Scientist: The target is a muconolactone isomerase domain-containing protein from Pseudomonadota: MAHTTSMPATPTTKILAIGTFPPGTDMQLVQSILPTEVRETAQLYLGGAIDQWYSLQDQPGVVFILNMTDVSQAHEMLEELPLGKAHLMTFSLLPIGPLKPLSKLF

The starting antibody Fv, numbered sequentially along each chain, is: VH: EVQLVESGGGLVQPGGSLRLSCAASGYTFSDYIMHWVRQAPGKGLEWVGYNYAEYDYTNYNEKFKGRFTISSDKSKNTAYLQMNSLRAEDTAVYYCSRLIPRRGLDYWGQGTLVTVSS VL: DIQMTQSPSSLSASVGDRVTITCRASQAIQSYLAWYQQKPGKAPKLLIYSASTLQTGVPSRFSGSGSGTDFTLTISSLQPEDFATYYCQELYTIFPTFGQGTKVEIK

Modelled complex:
């Protein structure tokens, strides 16, 4: 029987997305697409879908903090970017929110 | 209606050249990668290469580099496969097919036969 | 490069039989696998994508399963029109690799 009376209920408020390239990816094609990819990513930022964005430092790839809460919708949006359309970048998405232990302060 | 129609196949002698065409209709041609796949008589499917017209990009199965050239003409919604220095083992039906990312090759042309023999 | 190995190379079965074809990838490809049906003299036809999702217009007797490296195509009740060669293909990378094919013959 689960302990339902003490669950730390915090909402999903953002989505963490990590974009990487599978082994064997055609990196020359990636370079051909990058100018368009950067432009469309910037449009998502200006439209408010992207809150924060980073390059991975140990490998080619990106990290986005998204102003979204629906993982399926976020994944569809990212797959419509040029690197997603070209079947080059793979995204892992994690819903995130306020630290659950904070709910115990009240 | 998405349609892909290959043409340009025929009989050619060893060492000869041939250009295949793949005419596309019913979708935005430049938005999708186009693959060329061949099938020798009685054999399985072999990937030849692809073109991504939006980015003027091509890549090839290493086996065919130097002999085959893939290109496209966006104004005609047509992909091309130029085959040079043809050998008997290049005898096959050649298909073009559209890639849907992560799904597969959802539309195929009917194929065009290339026969390389003396 | 990812290698795709199909089994068996050919099989014979009677109308109404349950038929199973397997495909093994040389490395994990998640669920990025497609199945194609090819009848003699015709182009291949996309049958299943994402390992288990039926393409529009494909009869429900066809099903696919698996993830990672091991995948299965099943025909629950073989029909005469299912005489064909079946191919798997990985879609984890942009460089499509096909299995060698499985020929299904009706007894």
């Amino acid at each position: 029987m689960a302990h339902t009376t003490s669950m730390p209920a915090t909402p999903t408020t953002k989505i963490l997305a990590i974009g990487t390239f599978p082994p064997g990816t055609d990196m020359q094609l990636v370079q051909s697409i990058l100018p368009t990819e950067v432009r469309e990513t910037a449009q998502l930022y200006l439209g408010g879908a992207i809150d924060q964005w980073y390059s991975l430092q140990d490998q080619p790839g990106v990290v986005f903090i998204l102003n979204m809460t629906d993982v399926s919708q976020a994944h569809e949006m990212l797959e419509e970017l040029p690197l997603g359309k070209a079947h080059l970048m793979t995204f892992s998405l994690l819903p995130i929110g306020p630290l659950k232990p904070l709910s115990k302060l009240f | 209606e998405v349609q892909l129609v290959e043409s340009g196949g025929g009989l050619v002698q060893p060492g000869g050249s041939l250009r295949l065409s793949c005419a596309a209709s019913g979708y935005t041609f430049s938005d999708y990668i186009m693959h060329w796949v061949r099938q020798a008589p009685g054999k399985g499917l072999e990937w030849v290469g692809y073109n991504y017209a939006e980015y003027d990009y091509t890549n090839y199965n290493e086996k065919f580099k130097g002999r085959f050239t893939i290109s496209s003409d966006k104004s005609k919604n047509t992909a091309y496969l130029q085959m040079n220095s043809l050998r008997a083992e290049d005898t096959a039906v050649y298909y073009c097919s559209r890639l849907i990312p992560r799904r597969g090759l959802d539309y195929w042309g009917q194929g065009t036969l290339v026969t390389v023999s003396s | 490069d990812i290698q795709m190995t199909q089994s068996p190379s050919s099989l014979s079965a009677s109308v109404g039989d349950r038929v199973t074809i397997t495909c093994r990838a040389s490395q994990a490809i998640q669920s990025y696998l497609a199945w194609y049906q090819q009848k003699p003299g015709k182009a291949p036809k996309l049958l299943i994508y994402s390992a288990s999702t039926l393409q529009t217009g494909v009869p429900s007797r066809f099903s696919g399963s698996g993830s990672g490296t091991d995948f299965t195509l099943t025909i629950s009740s073989l029909q005469p029109e299912d005489f064909a060669t079946y191919y798997c293909q990985e879609l984890y990378t942009i460089f499509p690799t096909f299995g060698q094919g499985t020929k299904v013959e009706i007894k």

All structures and binding effects here are computed, not measured.

What does VL L91D do? This CDR-L3 leucine has a backbone hydrogen bond to target H87.

Colleague: Predicted binding improves, and D91 is carried forward. The backbone bond stays and the carboxylate adds another to H87, probably suiting the polar imidazole better than leucine can.

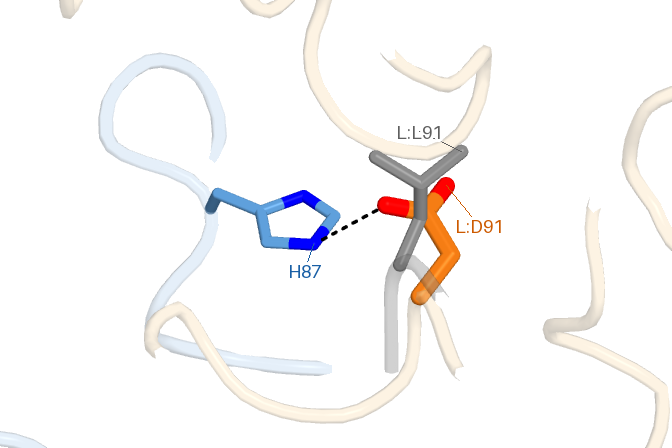
VL L91D beside target H87, with the old side chain gray, the new one orange and target residues blue. Throughout, dashed lines are the polar contacts of just the one model drawn; some don't hold up in repeat predictions, and the text doesn't count them.

Scientist: And VH Y55F, in CDR-H2, where tyrosine rests against target I33?

Colleague: It ranks far worse than the best design so far. Phenylalanine still touches target I33 and adds T36, so the contacts don't explain why losing the hydroxyl costs so much.

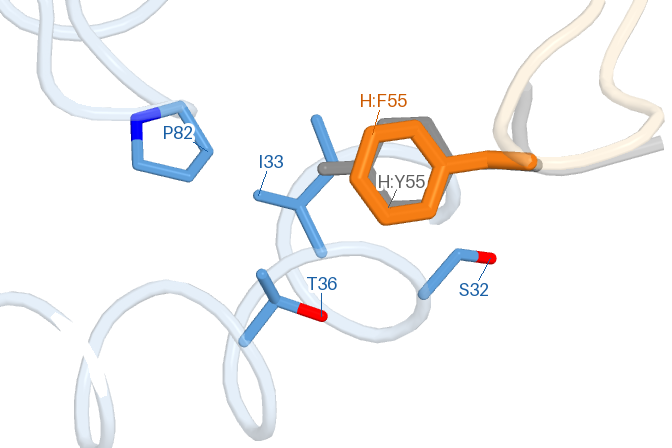
VH Y55F with target S32, I33, T36 and P82.

Scientist: VH R102 in CDR-H3 lies against target H87 and hydrogen-bonds to it and to the M89 backbone. What about R102T?

Colleague: Predicted binding is greatly reduced. Threonine touches target H75 and E79 instead, and VH Y50 loses target D26 and L29. A short side chain may be unable to hold the original arrangement.

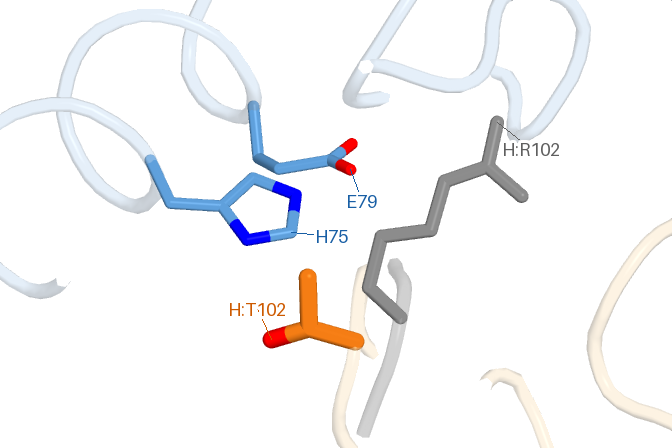
VH R102T near target H75 and E79, with the old binder overlaid on the new pose.

Scientist: Next door, VH P101 contacts target K85 and H87. How does P101Q fare?

Colleague: It ranks about the same, so proline stays. Glutamine hydrogen-bonds to target E80 and the backbone of E79, and its own backbone bonds to that of K85. These gains may only offset the loss of proline's rigidity.

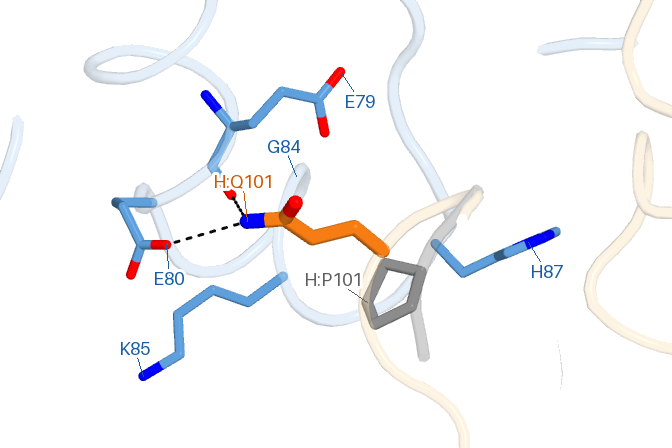
VH P101Q with target E79, E80, G84, K85 and H87.

Scientist: VH Y57 in CDR-H2 hydrogen-bonds to target D26 and lies against D26, Q28 and L29. What happens with Y57R?

Colleague: Predicted binding is reduced. Arginine forms a salt bridge with target D26 and a hydrogen bond to Q28, but stops packing against D26. A compact ring may fit here better than a flexible charged chain.

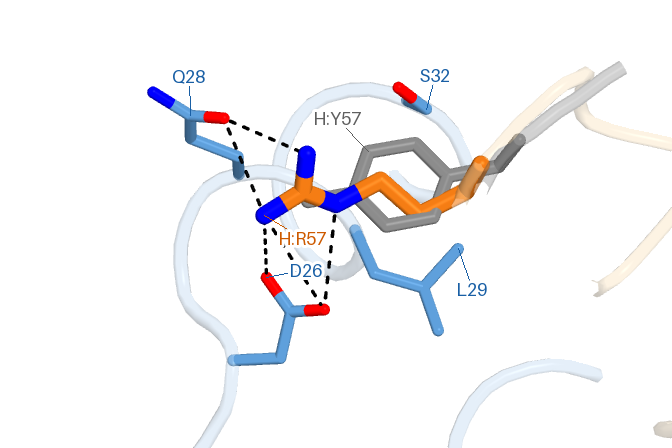
VH Y57R with target D26, Q28, L29 and S32.

Scientist: VH Y50, in the same loop, also hydrogen-bonds to target D26 and touches L29. And Y50F?

Colleague: That mutant ranks worse. Phenylalanine makes no lasting contact, and VH N59 loses its bond to target D26 too. The hydroxyl probably anchors a network around that aspartate.

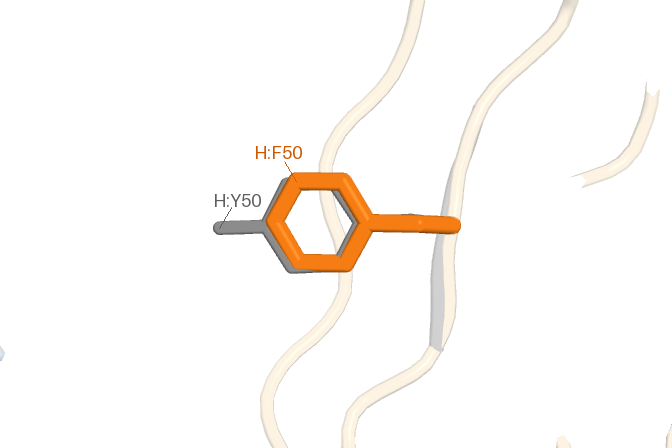
VH Y50F, with the old binder overlaid on the new pose.

Scientist: What about VH Y52D? This CDR-H2 tyrosine sits against target L29 and A86.

Colleague: Predicted binding is sharply reduced, and the binder cannot be placed reliably. A short, charged group is probably a poor partner for those nonpolar side chains.

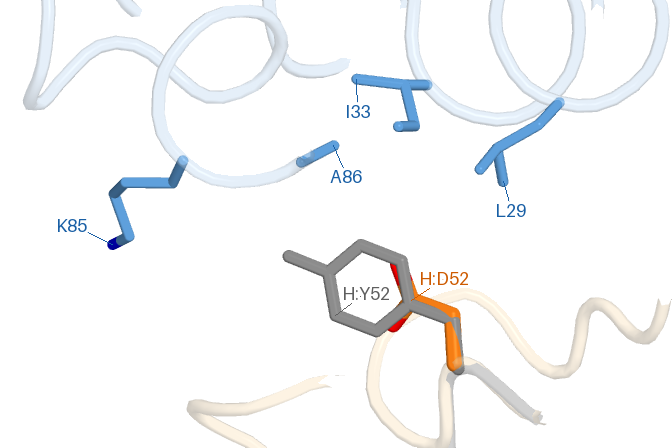
VH Y52D overlaid on the earlier pose, with target L29, I33, K85 and A86.

Scientist: Take VH L99W+R102H in CDR-H3. Both old residues touch target H87, and R102 bonds to H87 and M89.

Colleague: Predicted binding is essentially unchanged, and neither substitution is kept. The pose shifts: VH W99 has no persistent contact, VH H102 meets target P22, and VH I100 takes up target H87. The new contacts may compensate for the old.

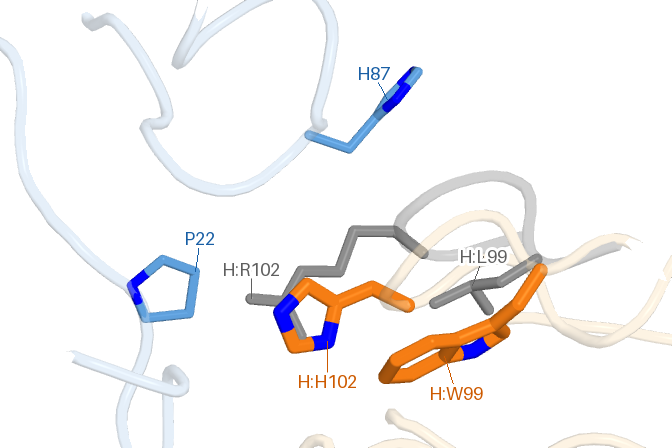
VH L99W+R102H with target P22 and H87, the old binder overlaid on the new pose.

Scientist: How about VH Y57Q, replacing the tyrosine on target D26, Q28 and L29?

Colleague: It ranks worse. Glutamine keeps only target L29, and VH Y50 also loses its bond to D26. The ring may help hold its neighbors in position.

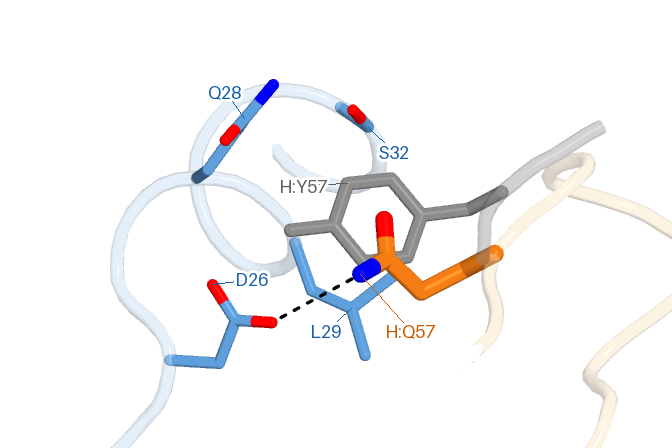
VH Y57Q with target D26, Q28, L29 and S32.

Scientist: And VH Y50D+L99Q? The tyrosine engages target D26 and L29, the leucine H87.

Colleague: The pair reduces predicted binding. VH Q99 adds a hydrogen bond to target H87, but VH D50 holds no contact and VH N59 loses target D26. Repulsion between the aspartates is plausible, though the substitutions can't be judged separately.

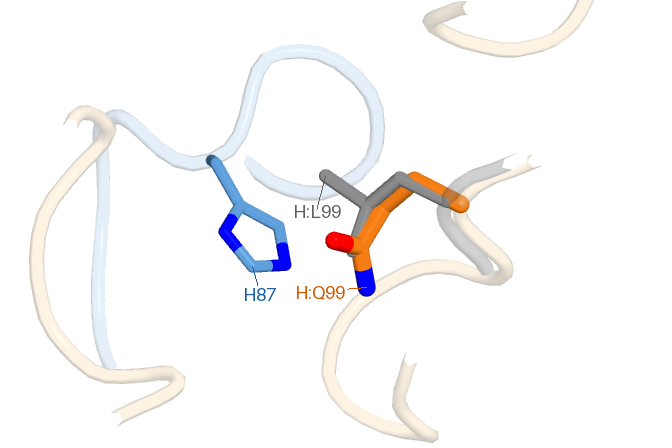
VH L99Q from this mutant beside target H87, with the old binder overlaid on the new pose.

Scientist: What comes of VH Y55M + VL D91Y? The old residues touch target I33 and hydrogen-bond to target H87, respectively.

Colleague: This mutant ranks far worse, with no dependable model of the complex. It removes both an aromatic ring and the carboxylate serving target H87, and either loss could matter.

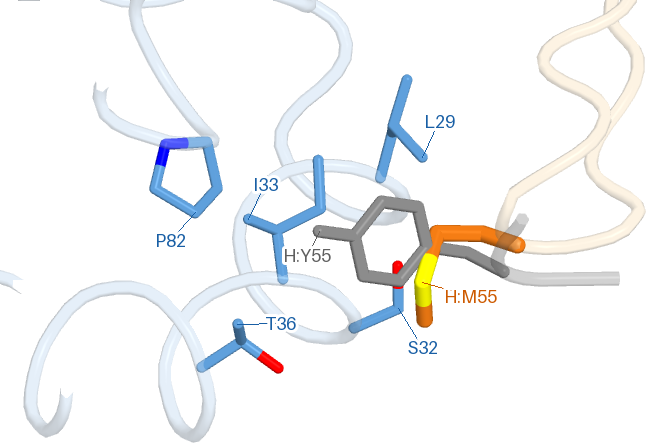
VH Y55M from this mutant with target L29, S32, I33, T36 and P82.

Scientist: What about VH Y57H, again replacing the tyrosine that bonds to target D26 and touches Q28 and L29?

Colleague: Predicted binding is improved, making this the best design so far. Histidine preserves all those contacts, while VH Y55 gains target L29 and S32, and VH R102 forms a salt bridge with target E79. Unlike arginine or glutamine, it is a hydrogen-bonding ring, and its smaller size may let its neighbors settle closer.

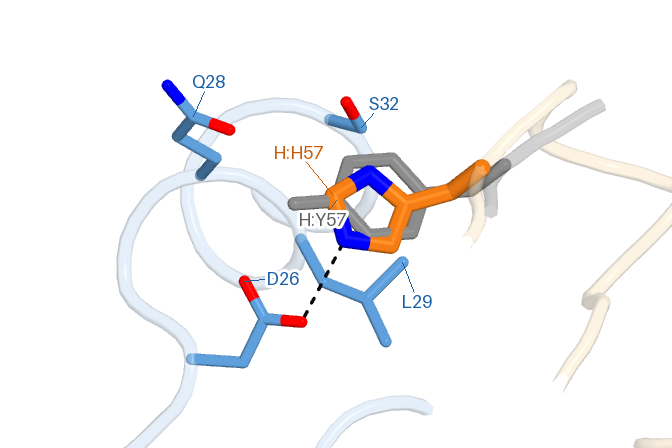
VH Y57H with target D26, Q28, L29 and S32.

Scientist: Now consider VH I33F+Y55W. The CDR-H1 isoleucine only grazes target A86, while the tyrosine covers target L29, S32 and I33.

Colleague: It ranks much worse. VH F33 reaches target A86 and H87, and VH W55 touches target L29, I33 and A86. However, VH Y50 and Y52 both lose target L29, and Y50 its bond to D26, suggesting that the combined bulk displaces them.

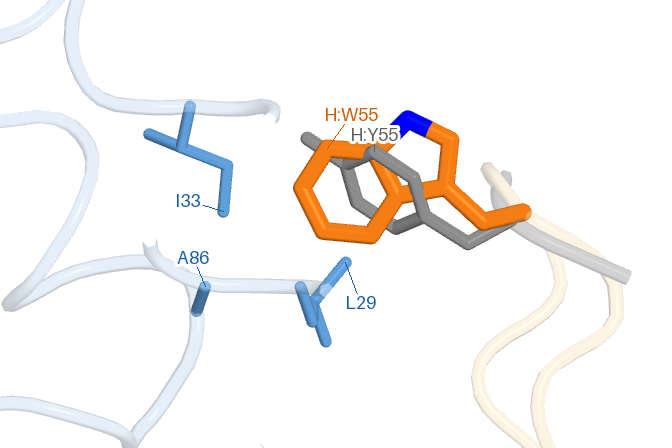
VH Y55W from this mutant with target L29, I33 and A86, the old binder overlaid on the new pose.

Scientist: And VH L99T, where leucine leans on target H87?

Colleague: The result is a large reduction in predicted binding. Threonine still touches target H87, but VH Y55 loses target L29 and S32, and the salt bridge to target E79 disappears. The effect may be indirect, through the shape of CDR-H3.

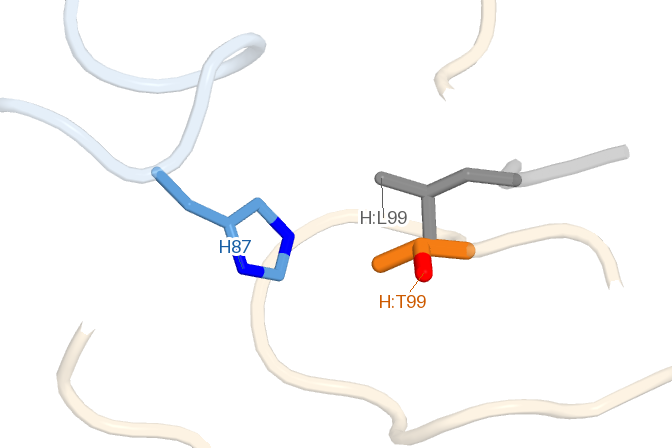
VH L99T beside target H87.

Scientist: What does VH R102K+R103K do? R102 pairs with target E79 and both touches and bonds to H87, while R103 has no consistent contact.

Colleague: It ranks better, and both lysines are carried forward. VH K102 keeps those interactions and restores the bond to the target M89 backbone, while VH K103 still makes no regular contact. A slimmer positive group may fit better at 102, but neither substitution is tested alone.

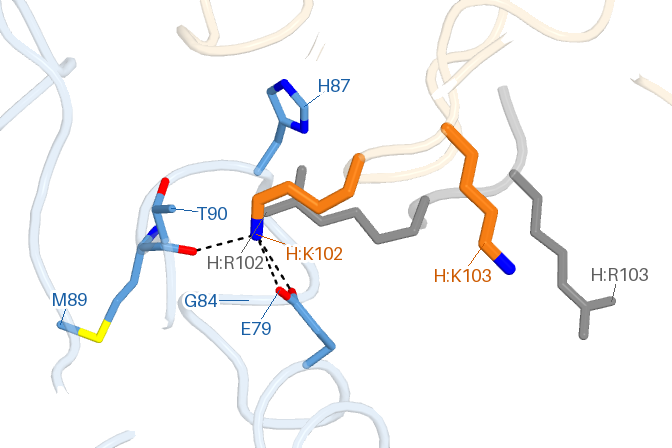
VH R102K+R103K with target E79, G84, H87, M89 and T90.

Scientist: How does VH I33A + VL Y92G fare? The isoleucine now packs against target A86, and the CDR-L3 tyrosine against target P22.

Colleague: Predicted binding is strongly reduced, and no trustworthy pose emerges. Both substitutions strip away nonpolar surface, and glycine may loosen its loop, but their shares are unknown.

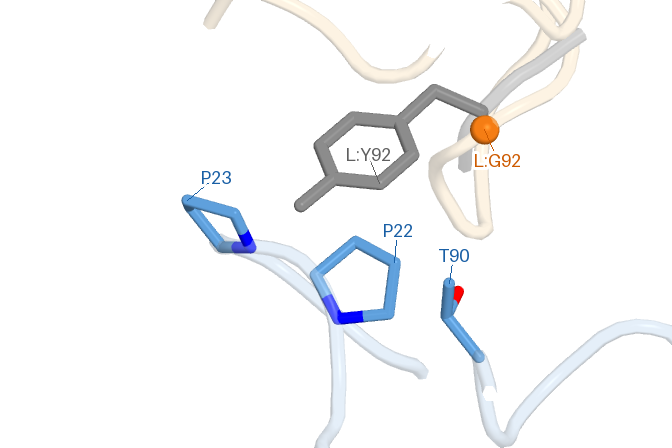
VL Y92G from this mutant overlaid on the earlier pose, with target P22, P23 and T90.

Scientist: Which design is best overall?

Colleague: VL L91D + VH Y57H+R102K+R103K ranks far better than the start and has a confidently predicted interface. Its sequence is: VH: EVQLVESGGGLVQPGGSLRLSCAASGYTFSDYIMHWVRQAPGKGLEWVGYNYAEYDHTNYNEKFKGRFTISSDKSKNTAYLQMNSLRAEDTAVYYCSRLIPKKGLDYWGQGTLVTVSS VL: DIQMTQSPSSLSASVGDRVTITCRASQAIQSYLAWYQQKPGKAPKLLIYSASTLQTGVPSRFSGSGSGTDFTLTISSLQPEDFATYYCQEDYTIFPTFGQGTKVEIK

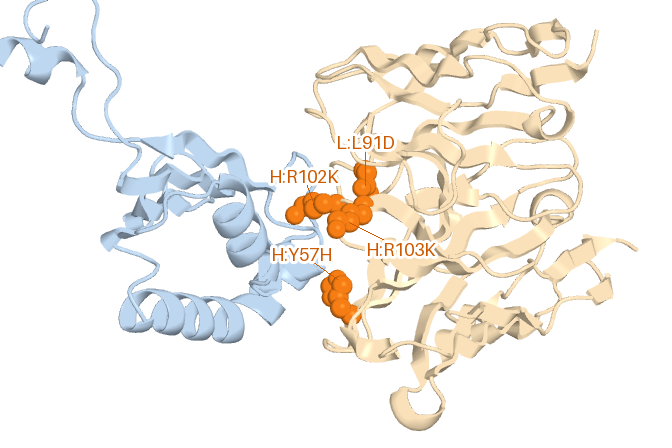
The final complex, with the target pale blue, the binder pale orange and the changed side chains as orange spheres.

Scientist: So what does this target want from a binder?

Colleague: The predictions favor holding two patches. Around target D26 and L29, they favor hydrogen-bonding rings, tyrosine at VH 50 and histidine at VH 57, supported by VH N59. Tyrosines at VH 52 and 55 cover the adjoining nonpolar surface of target L29, I33 and A86.

Around target H87, they favor aspartate at VL 91, leucine at VH 99 and a long positive side chain at VH 102 that also reaches target E79. The best design has lysines at VH 102 and 103, and VH 101 tolerates glutamine.

They disfavor removing the hydroxyl at VH 50 or 55, aspartate at VH 52, flexible chains at VH 57, and threonine at VH 99 or 102. Enlarging VH 33 and 55 together, or trimming VH 33 and VL 92 together, also ranks poorly. An extra hydrogen bond or salt bridge does not by itself ensure better predicted binding.